Substitutions in a minibinder directed at a Styela clava DTX3L-like ligase

The target is E3 ubiquitin-protein ligase DTX3L-like isoform X1 from Styela clava, and the sequence used may represent a single domain. The site considered here combines loops with parts of helices and strands.

Target sequence: MMRQQSQEMEDTKKENKELKQKIKEFPSSSKVASSGLGIIHQQPPDGRMSVKTLDQSLPGYGELYTFVITYSFPAGSLNGVSYEAKEFTEYLPAVGYFKNMLTKAFNAGLLFKIQIIKSNRGEIIWNDEIPHKTNKYGGPENNGYPDDGHSKKLREALMAKLKLAGIRL

Starting minibinder, 68 residues: MSRLIEEAPNMSEEQRKEIAKELIARAKGKDISGKYKNFFELIQADAEMGASSDDFDLYADALLKIIQ

The two are predicted to dock like this:
């Protein structure tokens, strides 16, 4: 029923440019759904995590400051699959136990993986078993705050991943 | 209250947990509208997990601002 994710029907932009239509070296083997190409379940090496504190509060967190957490990966390859450099940012209220758990999970390689997009090319992606707020505002529909229950989900996901990896808090 | 916070660096983990519980309870009593519900949830979880003295100082100051 559903290869909706592998179809980009309504998005053809018309035709626009690059129309791709003249790009017929992209053969009939249309882009399959992302799940059809597989995942490398390993975080790329050589990433770096940094934390910056903003002196404003996220909606729902009153008087707390905000952590802005940035994860930066250089370009590289893993298992014959190359990937471009990429940077990710998320937002959390400035409470140390989340920072500590995320630091341990990042150092243990638990926060990211690689989506294969061609036989030798991949894209670094979040490990979606762990929720992340990539926006400060706009609520759950904008992947932002406020979001009742987010802190509980994040705590449970991180504790579960760290426990399975044998990492003590 | 400020005396409790001034003594936080010299306290045991169990003492910090007890003070955090008291501060949270008092701050909840001031938050009639429920404006700080997510903040209290987060701080309660941190206190139950054994907040470090650095983390304790950070959120204890925030709780005191709500109480005052």
């Amino acid at each position: 029923m559903m290869r909706q994710q592998s179809q980009e029907m309504e998005d053809t932009k018309k035709e626009n440019k690059e129309l791709k239509q003249k790009i017929k070296e992209f053969p009939s083997s249309s882009k399959v759904a992302s799940s059809g190409l597989g995942i490398i379940h390993q975080q790329p090496p050589d990433g770096r995590m940094s934390v910056k504190t903003l002196d404003q509060s996220l909606p729902g967190y009153g008087e707390l400051y905000t952590f802005v957490i940035t994860y930066s990966f250089p370009a590289g390859s893993l298992n014959g699959v190359s990937y471009e450099a990429k940077e990710f940012t998320e937002y959390l209220p400035a409470v140390g136990y989340f920072k500590n758990m995320l630091t341990k999970a990042f150092n243990a390689g638990l926060l990211f993986k690689i989506q294969i997009i061609k036989s030798n090319r991949g894209e670094i992606i979040w490990n979606d078993e762990i929720p992340h707020k990539t926006n400060k505002y706009g609520g759950p529909e904008n992947n932002g705050y406020p979001d009742d229950g987010h802190s509980k989900k994040l705590r449970e996901a991180l504790m579960a991943k760290l426990k399975l990896a044998g990492i003590r808090l | 209250m400020s005396r409790l916070i001034e003594e936080a660096p010299n306290m045991s983990e169990e003492q910090r947990k007890e003070i955090a519980k008291e501060l949270i309870a008092r701050a909840k009593g001031k938050d009639i509208s429920g404006k700080y519900k997510n903040f209290f949830e987060l701080i309660q979880a941190d206190a139950e997990m054994g907040a470090s003295s650095d983390d304790f100082d950070l959120y204890a100051d925030a709780l005191l601002k709500i109480i005052q």

The site comprises target loop residues D55, G60 to Y65, A94 and V95, strand residues T53 and F67, and helical residues G96, Y97, K99, S151 and R155. All structures are computed rather than measured, and every verdict on binding rests on a prediction of interface quality. Each mutant is compared with its parent, the best design up to that point.

(1) L42A, in binder helix 3, leaves predicted binding about the same. Neither the leucine nor the alanine version can be placed reliably on the target, so the comparison says little about this side chain. The starting design remains the parent.

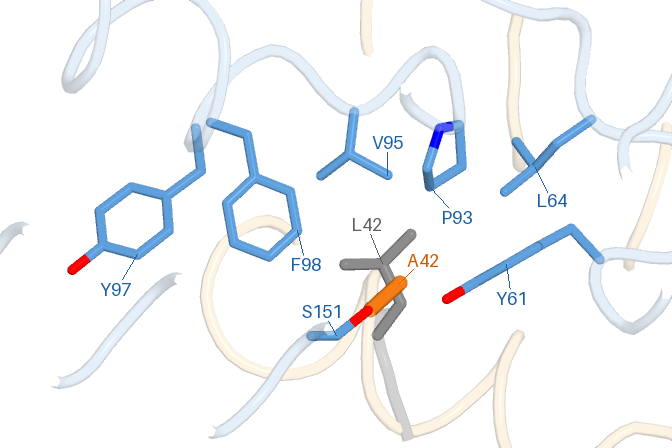
L42A near target Y61, V95 and F98, with the old side chain gray, the new one orange and target residues blue. Dashes in these pictures mark polar contacts in a single prediction; only those that persist from model to model count as bonds in the text.

(2) M1L+A45E gives a predicted gain and becomes the parent. The binder now has a defined pose, in which E45 of helix 3 hydrogen-bonds to target S151 and the backbone of K152, and also rests against K152. Binder L1 makes no lasting contact. The longer, polar side chain at 45 is the likelier cause, although neither substitution is tested alone.

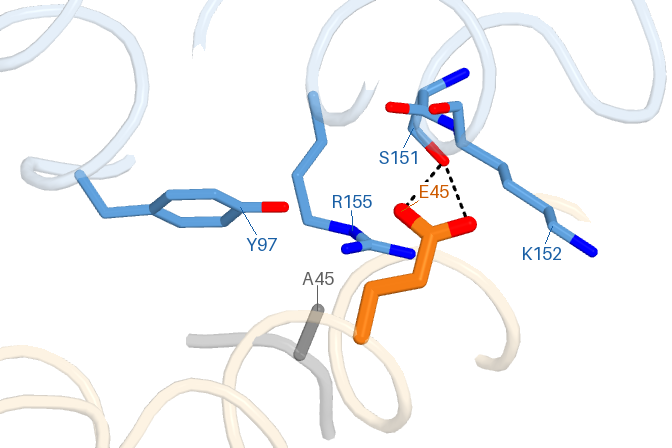
A45E with target Y97, S151, K152 and R155.

(3) F39M, also in helix 3, brings a predicted gain and is kept. The phenylalanine lies against target Y61 and L64 and shares a backbone hydrogen bond with G60, whereas the methionine runs along Y61, G62, E63 and L64. The pose shifts: binder I43 meets target L64 and binder E45 hydrogen-bonds to target Y97, while binder K37 loses its salt bridge to target D148. A flexible chain may follow this loop better than a rigid ring.

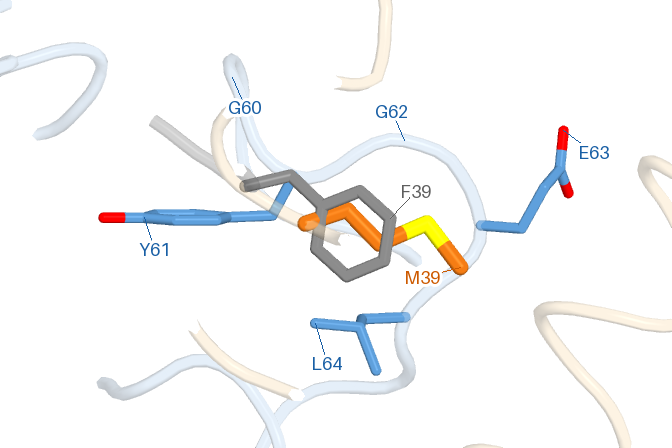
F39M beside target G60 to L64.

(4) N38K+L42Y+D61Q causes a large predicted loss and is discarded. In helix 3, K38 replaces a hydrogen bond to target D148 with a salt bridge, and Y42 adds target V95 and S151 to the leucine's partners. In helix 4, Q61 gives up a marginal contact with target Y65. Binder E45 also loses its hold on target Y97. The bulky tyrosine may disturb that neighboring interaction, but the three effects cannot be separated.

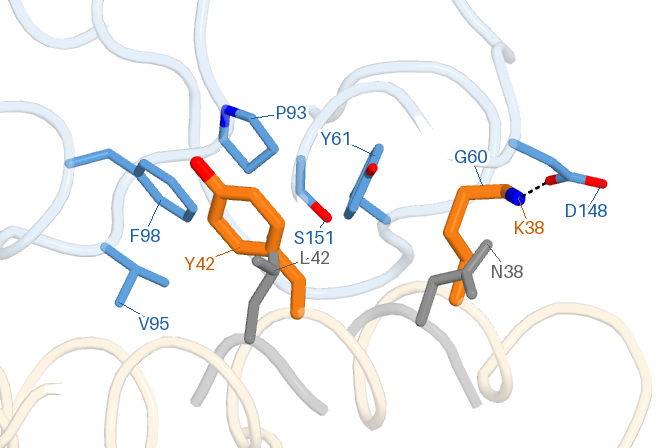
L42Y and N38K with target Y61, V95, F98, D148 and S151.

(5) D55M, in binder helix 4, yields a predicted gain and is carried forward. The aspartate touches target G96 and forms a salt bridge with K99. The methionine instead spreads over target F67, A94, V95 and G96, and binder Y59 now reaches target L64. Covering this largely nonpolar patch appears to be worth more than the charge pair.

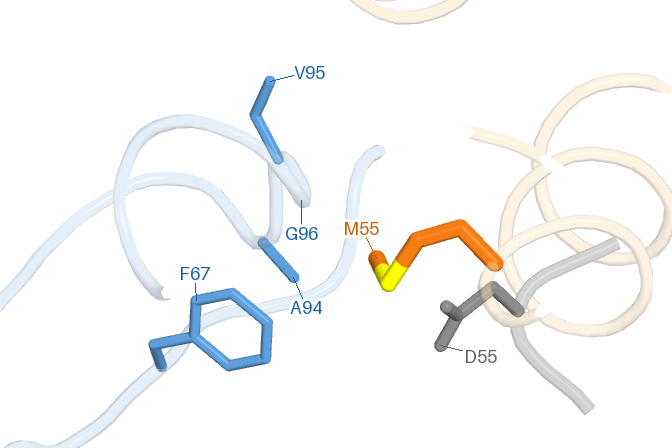
D55M with target F67, A94, V95 and G96, the parent superposed on the mutant's pose.

(6) D31G results in a predicted loss, so the aspartate stays. Neither residue at this binder loop position touches the target consistently, and contacts do not explain the result. Glycine's extra backbone freedom may loosen the loop.

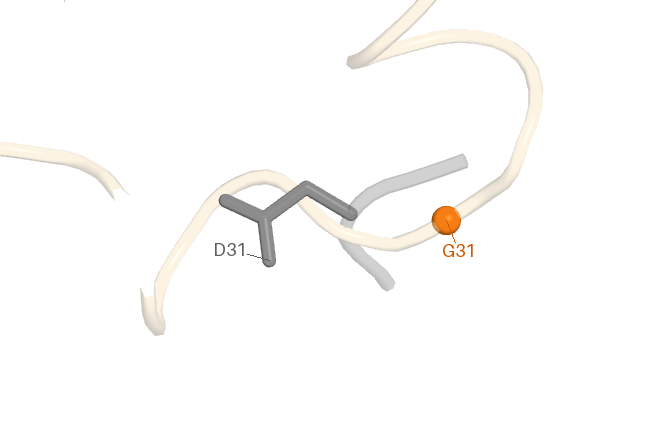
D31G, with no target residue near enough to draw.

(7) With M55T, the outcome is a predicted loss, and methionine is retained. Threonine keeps the contact with target G96 but not those with F67, A94 and V95. Binder Y59 also loses target L64 and its hydrogen bond to the G96 backbone. A short, polar side chain seems unable to span the patch.

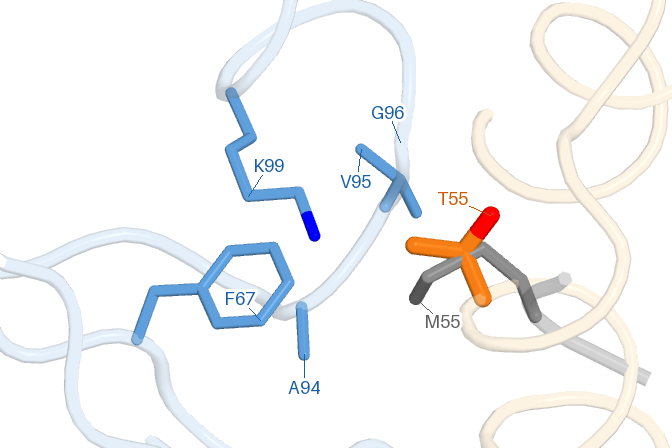
M55T with target F67, A94, V95, G96 and K99.

(8) M11L+A47I+A62S produces a predicted gain, and all three substitutions enter the parent. Binder positions 11 and 47 have no persistent target contact before or after. In helix 4, S62 keeps the alanine's contact with target E63 and adds a hydrogen bond to its backbone. A hydroxyl that adds little bulk is a plausible explanation, though the other two substitutions may contribute through the binder's fold.

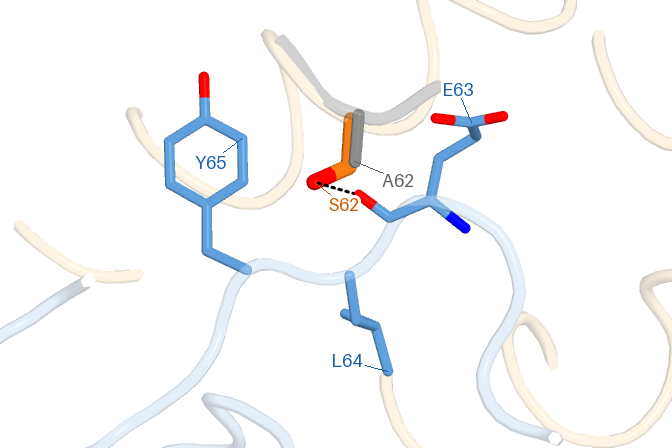
A62S beside target E63, L64 and Y65.

(9) M39Y leads to a large predicted loss and is not kept. In the parent, the methionine lies along target G62, E63 and L64. The tyrosine leaves these for G60 and Y61 and hydrogen-bonds to the G60 backbone. Binder N38 loses its own bond to that backbone, and both it and binder L42 part from target Y61. The ring appears to make its contacts at its neighbors' expense.

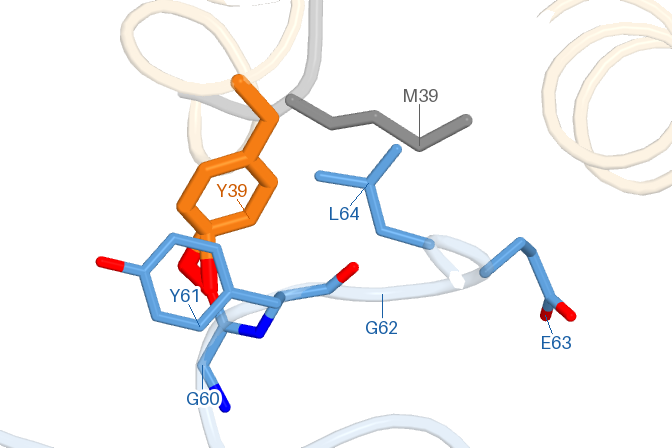
M39Y beside target G60 to L64.

(10) Y36H+M39H+E45D shows a predicted loss, leaving the parent unchanged. Binder loop residue 36 touches target G62 either way. H39 hydrogen-bonds to the target E63 backbone but no longer reaches G62, and binder S62 loses its bond to the same backbone. The shorter D45 retains the salt bridge to target R155 but loses Y97. Reduced reach at 45 or another ring at 39 could be responsible, but neither is isolated.

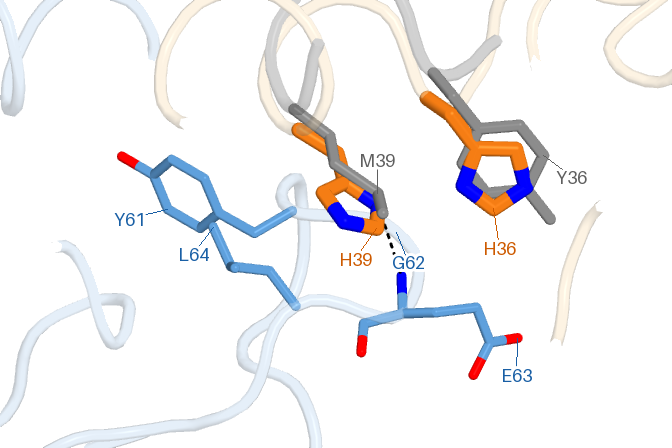
M39H and Y36H with target Y61 to L64.

(11) S62Y incurs a large predicted loss, and serine stays. The tyrosine covers target E63, L64 and Y65, exchanging the hydrogen bond to the E63 backbone for one to the Y65 backbone. Along helix 4, binder M55 loses target F67, binder Y59 loses target V95, and binder K65 loses its salt bridge to target D55. The larger side chain probably keeps the helix from seating closely.

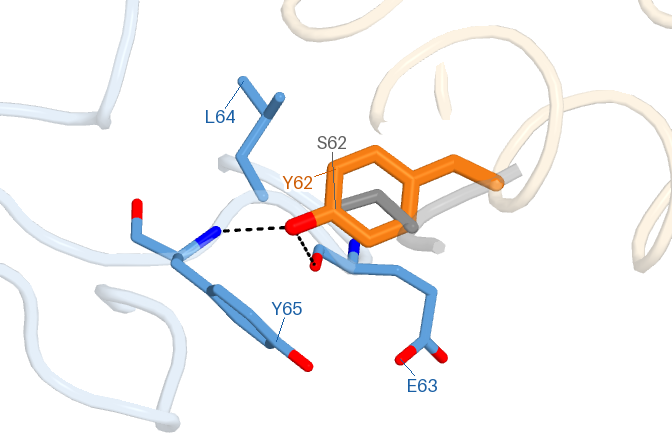
S62Y beside target E63, L64 and Y65.

(12) E6R is essentially neutral for predicted binding and is not adopted. Neither side chain at this helix 1 position engages the target, which may be why the charge reversal is tolerated.

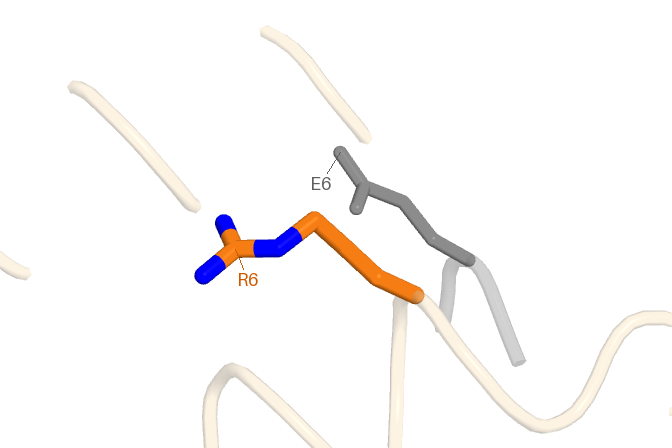
E6R, with no target residue in drawing range.

(13) L4F makes no appreciable difference to the prediction, and the parent stands. This helix 1 position lacks a stable target contact with either leucine or the larger phenylalanine.

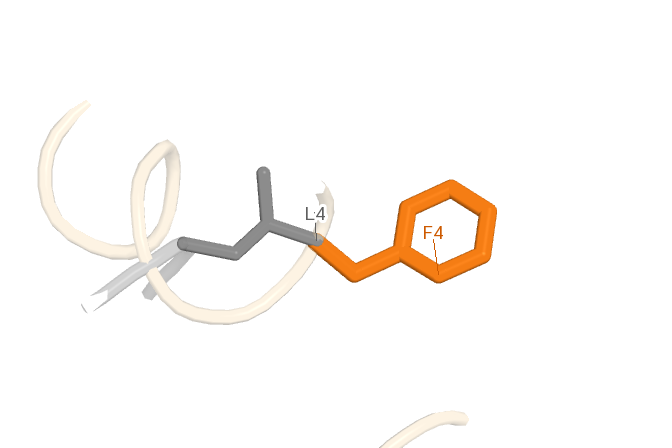
L4F, with the parent superposed on the mutant's pose and no target residue near enough to draw.

(14) M55V+K65H+I66Q gives a large predicted loss and is dropped. In the parent's helix 4, M55 covers target F67, V95 and G96, K65 pairs with target D55, and both K65 and I66 lean on target E63. The mutant cannot be placed reliably, so its contacts are unknown. Losing nonpolar reach and a positive charge together may unseat the helix, but no single substitution can be blamed.

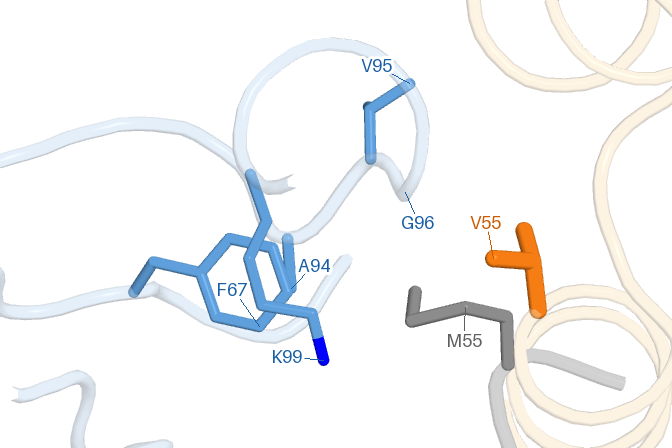
M55V with target F67, V95, G96 and K99, the mutant superposed on the parent's pose.

(15) For Y59R the result is a predicted loss, so tyrosine is retained. From helix 4, the tyrosine rests on target L64 and V95 and hydrogen-bonds to the G96 backbone, whereas arginine finds no lasting partner. This spot seems to suit a ring with a polar tip better than a flexible, charged chain.

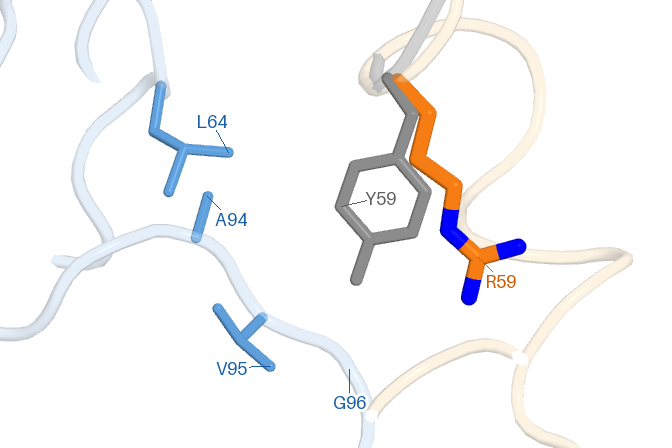
Y59R with target L64, A94, V95 and G96.

(16) D46W, in helix 3, brings a large predicted loss and is discarded. The aspartate sits against target V95, G96 and Y97 and hydrogen-bonds to the backbones of the latter two. These begin a helix, where free amide groups commonly favor a carboxylate. Tryptophan makes no steady contact, and the pose shifts: binder K35 gains target G62 and E63 as binder M39 loses them. Both the added bulk and the missing carboxylate probably matter.

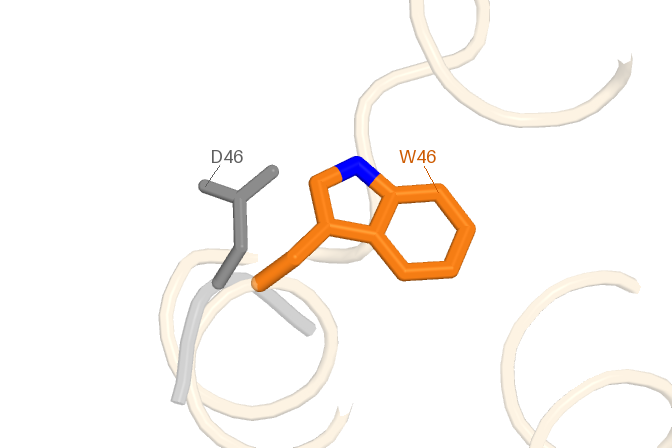
D46W, with the parent superposed on the mutant's pose and no target residue in drawing range.

The best design overall is mutant 8, which carries M1L+M11L+F39M+A45E+A47I+D55M+A62S. It shows a large predicted gain over the starting design, and its interface is modelled with confidence.

Final sequence: LSRLIEEAPNLSEEQRKEIAKELIARAKGKDISGKYKNMFELIQEDIEMGASSDMFDLYADSLLKIIQ

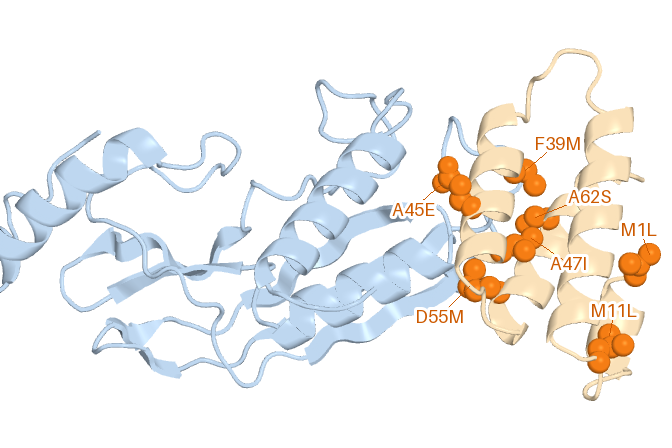
The final complex, with the target pale blue, the binder pale orange and side chains that differ from the start as orange spheres.

The predictions favor a binder that lays helices 3 and 4 across target G60 to Y65 and the patch around V95, G96 and Y97. Nonpolar coverage comes from flexible methionines at binder positions 39 and 55, leucine at 42 and tyrosine at 59. The favored polar groups are aspartate at 46 for the target G96 and Y97 backbone and, on evidence from combined substitutions, glutamate at 45 for target Y97 and R155 and a small serine at 62 for the target E63 backbone. Binder N38 adds a hydrogen bond to target G60, while binder D54 and K65 form salt bridges with target K99 and D55, respectively.

The predictions disfavor aromatic rings at binder positions 39, 46 and 62, short polar side chains at 55, arginine at 59 and glycine at 31. They favor side chains that fit while preserving their neighbors' contacts over larger ones that touch more of the target but disturb the rest of the helix.